Side-chain preferences of a nanobody designed against an Exiguobacterium YCII-related protein

The site on the YCII-related domain-containing protein from Exiguobacterium mixes aromatic and aliphatic side chains with carboxylates, amides and histidines, spread over helices, strands and loops. A binder, here a nanobody, must cover the nonpolar surface without leaving buried polar groups short of hydrogen-bond partners. All structures and binding effects described here are inferred by computation, not observed.

Target sequence: MYFLFIGYYDAEKMNQSSQEELDAVMERCNPPLEQFFKQTRVLQEWHPGADTKQARLSGGQIERQDGPDTRKAEQIGSLILFEADDLEQAVDLALLHPTTQLAEAEQYGWRMEVRPLLDVKDA

Starting nanobody: QLQLVESGGGLVQAGGSLRLSCTASGSYYTMGWFRQGPGKEREFVASISLYSGFTYYVDSVKGRFTISRDNAKNTLYLQMNSLKSEDTAVYYCAARYYFSGHGWPHWGKGTRVTVSS

Here is the predicted structure of the unmutated complex.
């Protein structure tokens, strides 16, 4: 079965750190990333940028907005397409990812979710 | 300090080949190449990820350019084949760690590639 890992971060919390501090934290992500990719059959990964444009239909009119939903500072930082036997295994594999492995995860509002891909047949 | 050092630029005739190199002082998750042609904006060329090994290319170089990296040496390569005059540019090495919502924070100084007709 195929699953989508969605990794989130809080942009306001991350922007409070210097680039030097962020670089040090991100370098510490390398060991758990190595373990995740060794144990997980990954088909694709993406790292969306923060520059976002949105649109919605409201009162019969297209409304446009630059940036993410202003009700949340949360941003998508990582998307990973991967294979697992079921959702339980998919979550167990995802827990190897830095999102839940580093002490700094709470400081930066890191979280993840895992979703099955409904339109994909026969793993 | 973070450093990315490019090399391998030069003058080459159309249809020829060059290989660019970039040595990094740290282990970045994603490394890539950008270029800036005369009077143009800097544009993405190719990237490669450390552990997944996935590669990405701008359409204009697919089939002609190959990105690779030697993770033990922290060195990024761009093999450029079938070069065209449109490939004339300063080529920049760029790097980022895994969580980078702000694009590419680390850049080299560039290496010049000139493709003559």

Numbering is sequential along each chain and follows no antibody scheme. Residues belong to the nanobody unless marked as the target's. Each step mutates the parent sequence, the best design up to that point.

Step 1 introduces Y51N/S52Y/R96T. Y51 covers target N30, L33, E34 and F37 and hydrogen-bonds to the target N30 backbone, S52 touches target F37 and bonds to target E45, and R96 lies against target H47. The variant underperforms in silico. N51 reaches only target F37, and T96 makes no lasting contact. Y52 trades the carboxylate bond for bonds to the backbone of target F37 and T40, apparently too little to offset the losses.

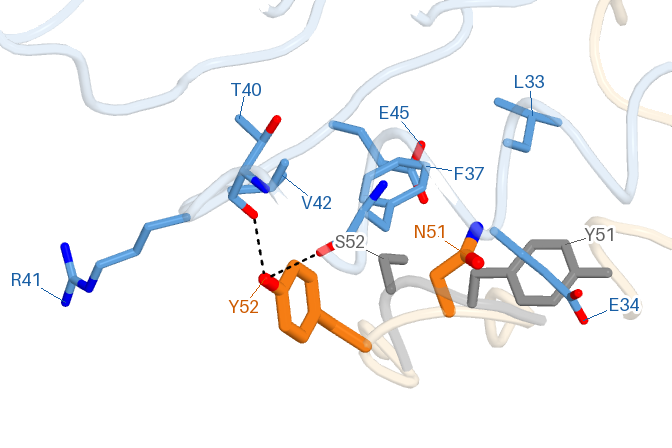
Y51N and S52Y near target L33, E34, F37 and E45, with old side chains in gray, new ones in orange and target residues in blue. The close-ups each come from a single predicted structure, whose polar contacts are dashed; the discussion ignores those that don't recur across predictions.

Step 2, F99I, replaces a ring that contacts target M26, H97 and W110. Predicted binding is about the same, and the parent sequence is retained. I99 meets target Y9, M14, M26 and W110, while P105 leaves target Q19. This largely nonpolar patch seems to accept an aliphatic group as readily as an aromatic one.

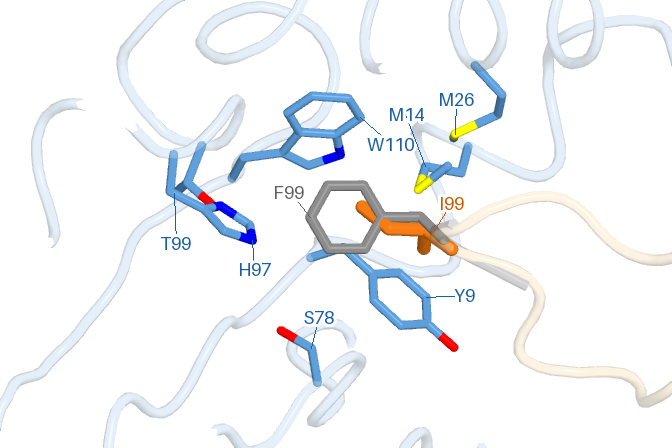
F99I among target Y9, M14, M26, H97 and W110.

Step 3 is Y29I/Y51L. Both tyrosines rest against target L33 and F37, and Y29 also hydrogen-bonds to target E45. The pair is predicted to impair binding. I29 has no stable contact, and L51 keeps only target L33 and F37. The shorter side chains probably cannot span what the rings cover, although their separate costs are unknown.

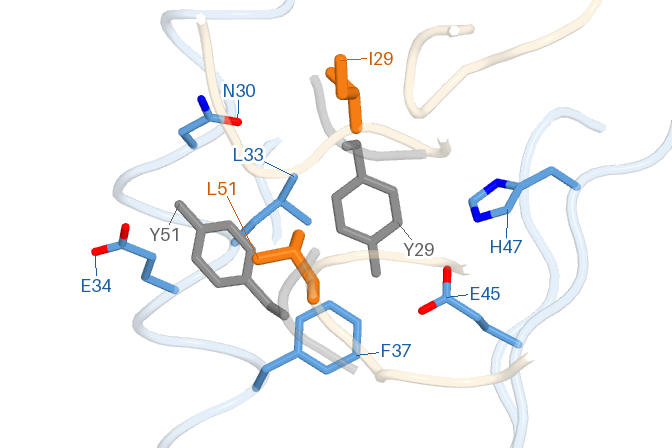
Y29I and Y51L beside target N30, L33, F37 and E45.

Step 4, Y51F, removes the hydroxyl that bonds to the backbone of target N30. The variant outperforms the starting design in silico and becomes the parent sequence. F51 still covers target N30, L33, E34 and F37, and Y29 gains contact with target H47. The ring appears to be the useful part, and the hydroxyl's bond may not repay the cost of stripping away its water.

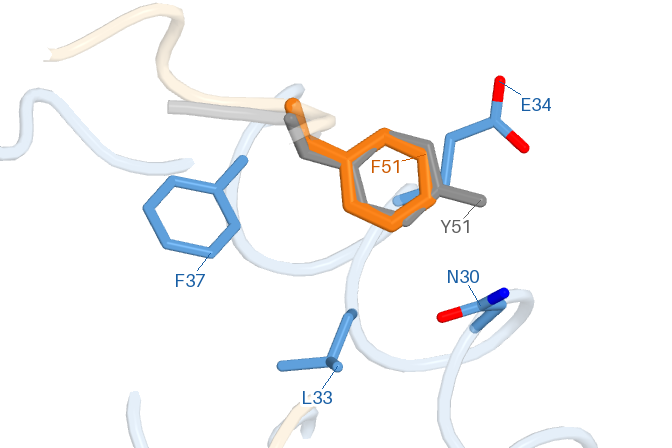
Y51F against target N30, L33, E34 and F37.

Step 5 applies S49I/L50Q/F51S. S49 hydrogen-bonds to target E45, L50 grazes target N30, and F51 lies along the target helix. The set is predicted to impair binding severely. I49 touches target E45 without bonding, Q50 brushes target E34, and S51 retains only target F37. Bonds from S27 to target N30 and from Y56 to target Q44 also disappear, suggesting a wider loosening of the interface.

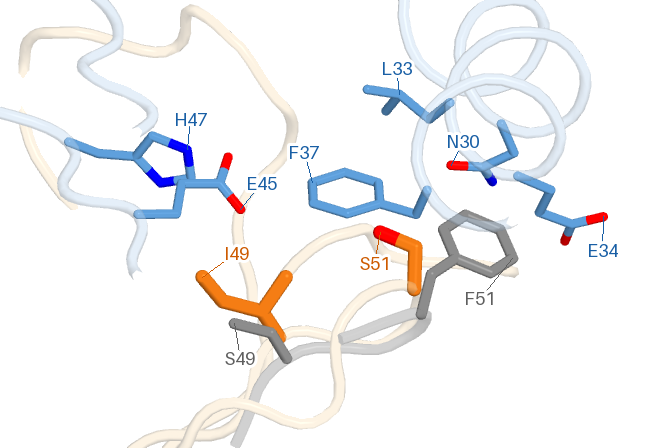
S49I and F51S with target N30, L33, F37 and E45.

In step 6, Y29F/F51M/S52R changes the ring on the target helix along with Y29 and S52, whose hydroxyls bond to target E45. The variant underperforms in silico by a wide margin. M51 touches the same residues as F51, but neither F29 nor R52 bonds to target E45, and Y98 loses its bond to target S78. A poorly satisfied carboxylate is one plausible cause.

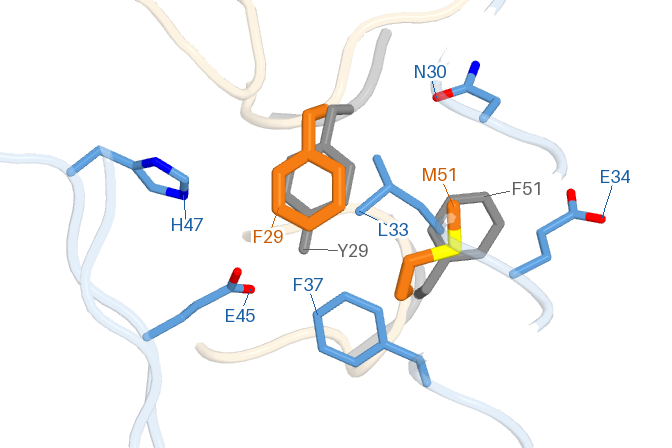
Y29F and F51M near target L33, F37, E45 and H47.

Step 7, T30Q, alters a residue with no persistent target contact. The mutation is predicted to impair binding. Q30 makes only glancing contact with target H47, and the contacts do not explain the result.

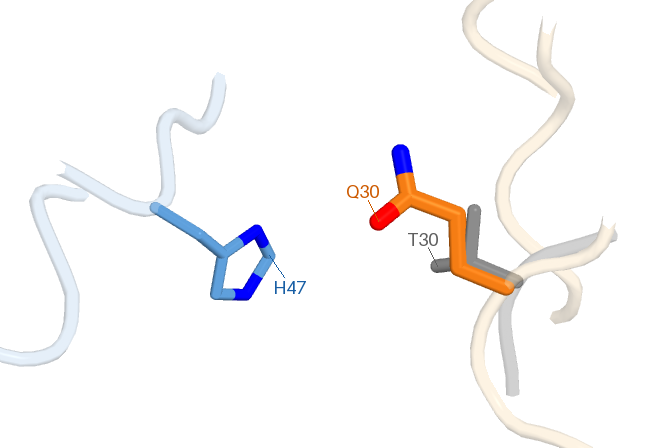
T30Q beside target H47.

Step 8, F51D, exchanges the ring over target N30, L33, E34 and F37 for a carboxylate. The variant strongly underperforms in silico. D51 bonds to the backbone of target E34 but leaves target N30 and L33, and the bonds from S27 to target N30 and Y98 to target S78 are lost. Uncovering nonpolar surface and placing a negative charge near target E34 probably both contribute.

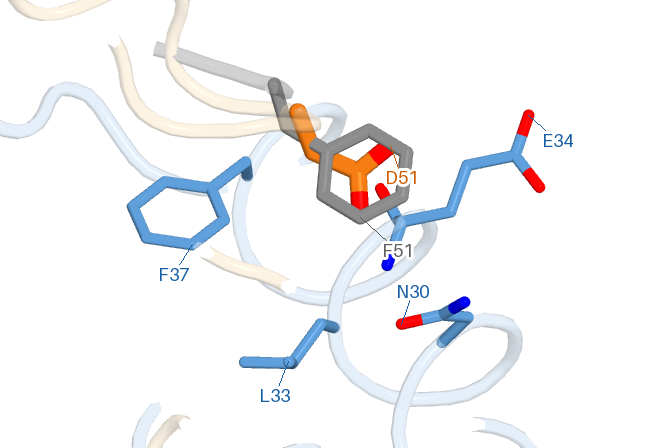
F51D facing target N30, L33, E34 and F37.

Step 9 makes L50I at a position that only skims target N30. This swap of isomers is predicted to impair binding. I50 has no steady partner, and H102 loses its hydrogen bond to target N15. Branching nearer the backbone may shift the loop, but the direct contacts say little about the cause.

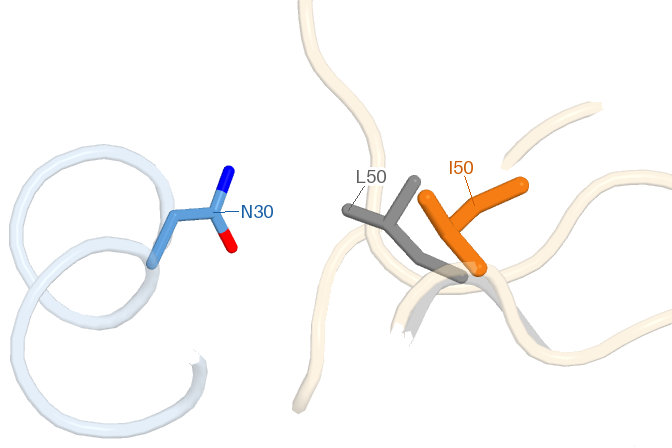
L50I next to target N30.

Step 10 combines Y29F/S52Y/F99R. Y29 and S52 bond to target E45, and F99 in the current parent sequence contacts target Y9, M14, M26 and G77. The combination is predicted to impair binding greatly. The variant cannot be placed reliably on the target, so its contacts are unknown. Disturbed carboxylate bonds and a charge at a nonpolar patch are possible reasons only.

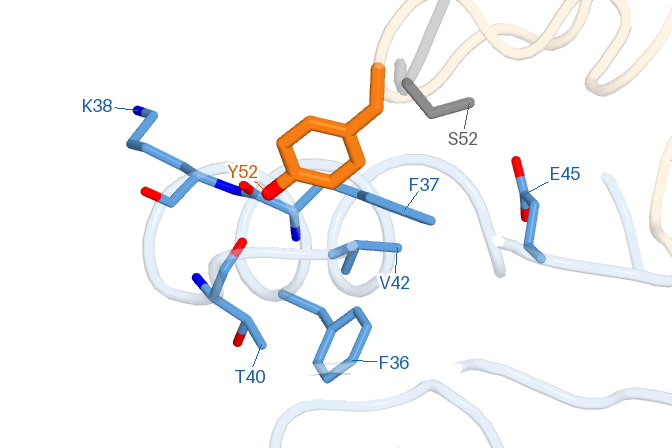
S52Y, with the variant laid onto the earlier design's pose, near target F37, T40, V42 and E45.

Step 11, F51R/F99T, replaces the rings that sit against target L33 and F37 and against target Y9, M14 and M26, respectively. The variant underperforms heavily in silico. R51 keeps only target N30 and F37, while T99 scarcely reaches target H47 and G77. Losing hydrophobic cover in both regions is the likely explanation.

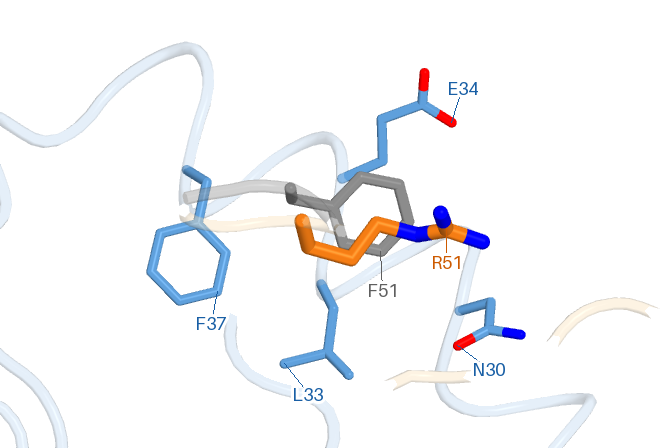
F51R alongside target N30, L33, E34 and F37.

Step 12 brings F51N/R96H. F51 covers the target helix, and R96 now both touches and hydrogen-bonds to target H47. The mutations are predicted to impair binding. N51 contacts only target F37, H96 disengages, and S49 loses its bond to target E45. The pattern resembles step 1, and again the two positions cannot be weighed separately.

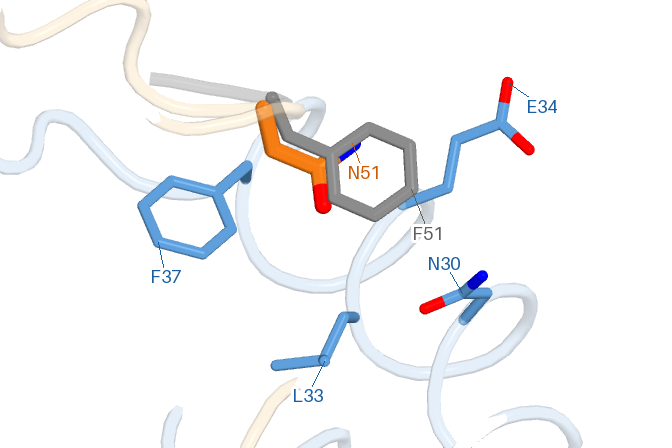
F51N with target N30, L33, E34 and F37.

Step 13, F99D, puts an acid in place of the ring that meets target Y9, M14, M26 and G77. The variant underperforms the parent sequence in silico. D99 holds on to target M26 alone. Taken with the neutral result for isoleucine, this suggests that position 99 needs nonpolar bulk, aromatic or not.

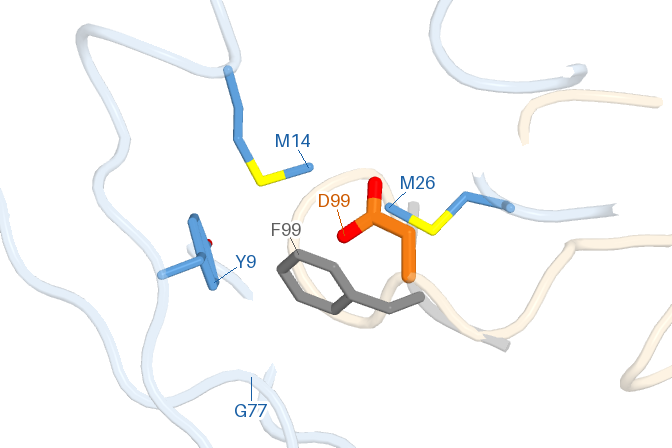
F99D among target Y9, M14, M26 and G77.

Step 14 is S49L/S52Y/F54Q. Both serines bond to target E45, and F54 lies along target V42, L43, Q44 and E45. The set is predicted to impair binding. Y52 spreads over much of that stretch and bonds to the target L43 backbone, but Q54 only brushes target Q44 and L49 touches target E45 without bonding. A new bond from Y98 to target E45 apparently does not make up the difference.

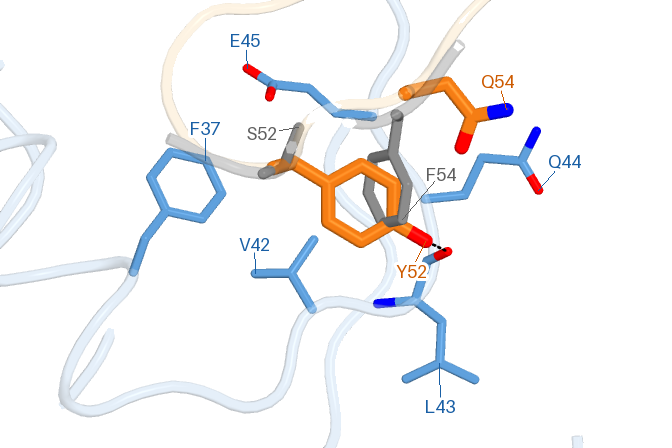
S52Y and F54Q along target F37, V42, L43, Q44 and E45.

Step 15 introduces Y98W/F99L. Y98 contacts target L33 and H47 and hydrogen-bonds to target S78 and H97, while F99 occupies the patch around target M14 and M26. The pair is predicted to improve binding and enters the parent sequence. W98 gives up those side-chain bonds but contacts target C29, L33, S78, H97, T99 and W110. L99 keeps its predecessor's partners and adds target W110, and new bonds link Y97 to target D23 and S100 to the target P48 backbone. The indole may fill the pocket more completely, though neither mutation is tested alone.

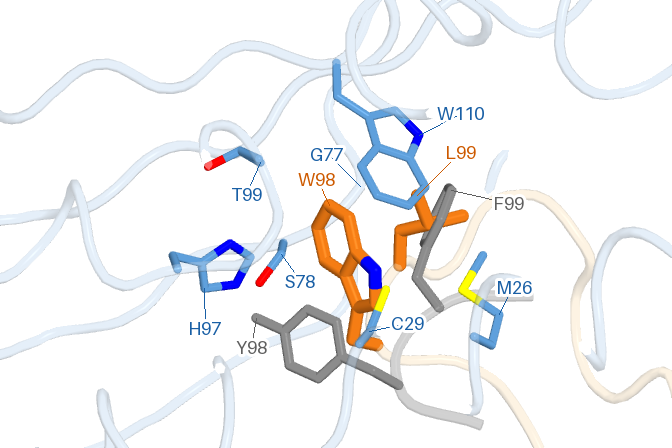
Y98W and F99L amid target M26, C29, S78, H97 and W110.

In step 16, Y29F/F54N removes the hydroxyl bonded to target E45 and the ring lying along target V42 to E45. The variant underperforms in silico. F29 touches target L33, F37 and H47 but no longer target E45, and N54 makes only marginal contact. Every variant lacking Y29 has fared worse, which hints at a role for its hydroxyl, but each carries other mutations too.

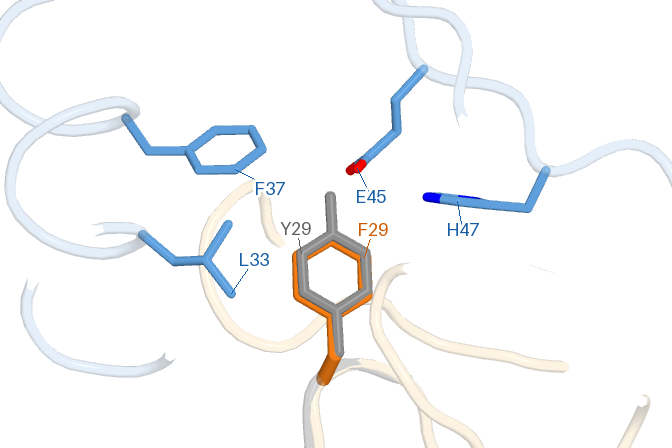
Y29F near target L33, F37, E45 and H47.

Step 17 applies S27T/F54I/H102L. S27 bonds through its backbone to target N30, F54 spans target V42 to E45, and H102 now contacts target M14 and L22. The variant outperforms the parent sequence in silico and replaces it. T27 keeps the backbone bond, I54 touches only target Q44, and L102 lightly meets target Y9, M14 and M26. Y56 gains contact with target H47, while the bonds from S49 to target E45 and from the W98 backbone to target H47 vanish. These changes are mostly losses and do not explain the gain.

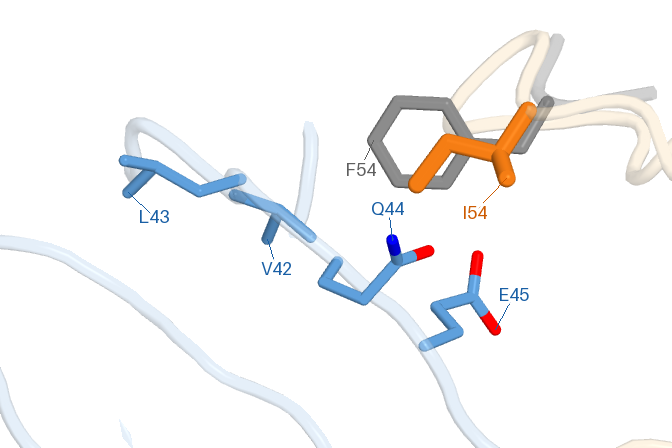
F54I beside target V42, L43, Q44 and E45.

Step 18 combines Y56N/R96Y/G101L. Y56 bonds to target Q44 and the target E45 backbone, R96 to target H47, and G101 to target P48, backbone to backbone. The mutations are predicted to impair binding sharply. Y96 preserves the bond to target H47, but N56 disengages, and L101 trades the backbone bond for contact with target Y9 and M14. Bonds from Y97 to target D23 and between the backbones of S100 and target G77 also go, so the polar losses probably outweigh the added nonpolar contact.

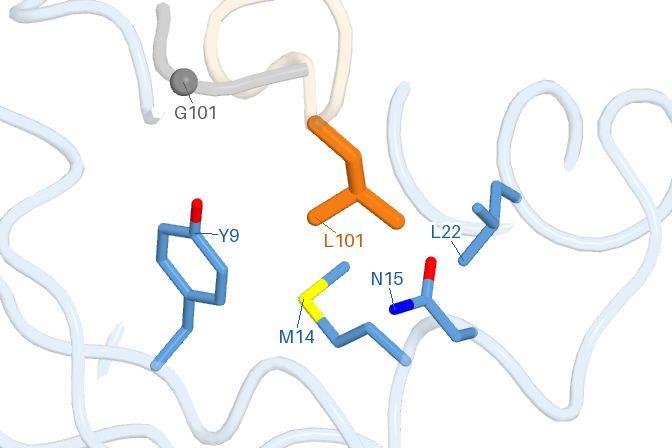
G101L, with the old binder laid onto the new pose, near target Y9, M14, N15 and L22.

Step 19, W98R, replaces the indole that contacts target C29, L33, S78, H97, T99 and W110. The variant underperforms in silico. R98 keeps much of this environment and adds target P98, but loses target S78 and T99. A flexible, charged side chain likely suits this partly nonpolar pocket less well than an aromatic ring.

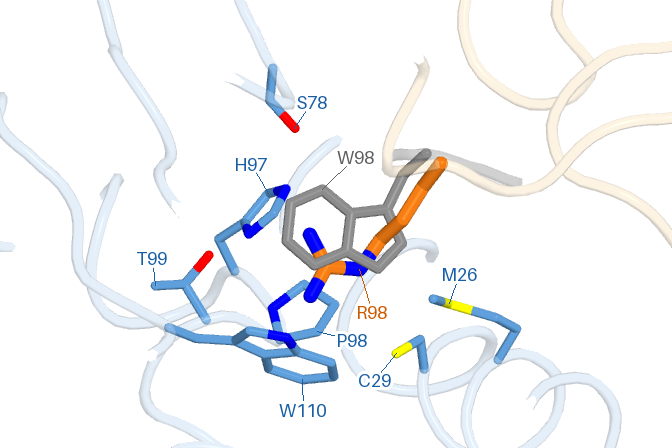
W98R among target C29, S78, H97, P98, T99 and W110.

The best design is the one from step 17. It carries S27T/Y51F/F54I/Y98W/F99L/H102L, far outperforms the starting nanobody in silico, and has a confidently modelled interface.

Final nanobody: QLQLVESGGGLVQAGGSLRLSCTASGTYYTMGWFRQGPGKEREFVASISLFSGITYYVDSVKGRFTISRDNAKNTLYLQMNSLKSEDTAVYYCAARYWLSGLGWPHWGKGTRVTVSS

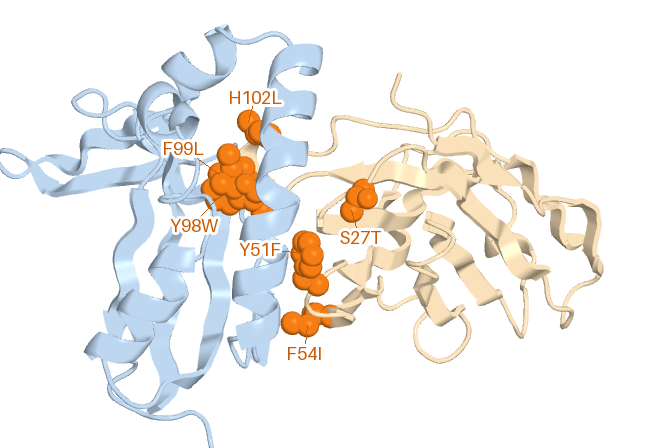
The whole final complex, with the target in pale blue, the nanobody in pale orange and side chains that differ from the start as orange spheres.

The predictions favor a binder with hydrophobic anchors at positions 51, 98 and 99. Phenylalanine at 51 covers the target helix around L33 and F37. Tryptophan at 98, introduced together with leucine at 99, reaches the pocket lined by target C29, H97 and W110. Position 99 suits a bulky nonpolar residue against target Y9, M14 and M26, and it need not be aromatic.

Around these anchors, the favored design keeps a polar network. The hydroxyls of Y29 and S52 bond to target E45, Y56 to target Q44 and the adjacent backbone, R96 to target H47, and Y97 and H106 to target D23. Backbone bonds join T27 to target N30, S100 to target G77, and G101 to target P48. Support for these roles is less direct, since it comes from modelled contacts and combined mutations.

The predictions disfavor charged or small polar residues at 51 and 99, arginine at 98, and combinations that strip away Y29, S52 or Y56. Position 54 accommodates isoleucine, whereas both variants with an amide there underperform in silico. Even peripheral positions call for care, because T30Q and L50I are each predicted to impair binding despite making almost no contact with the target.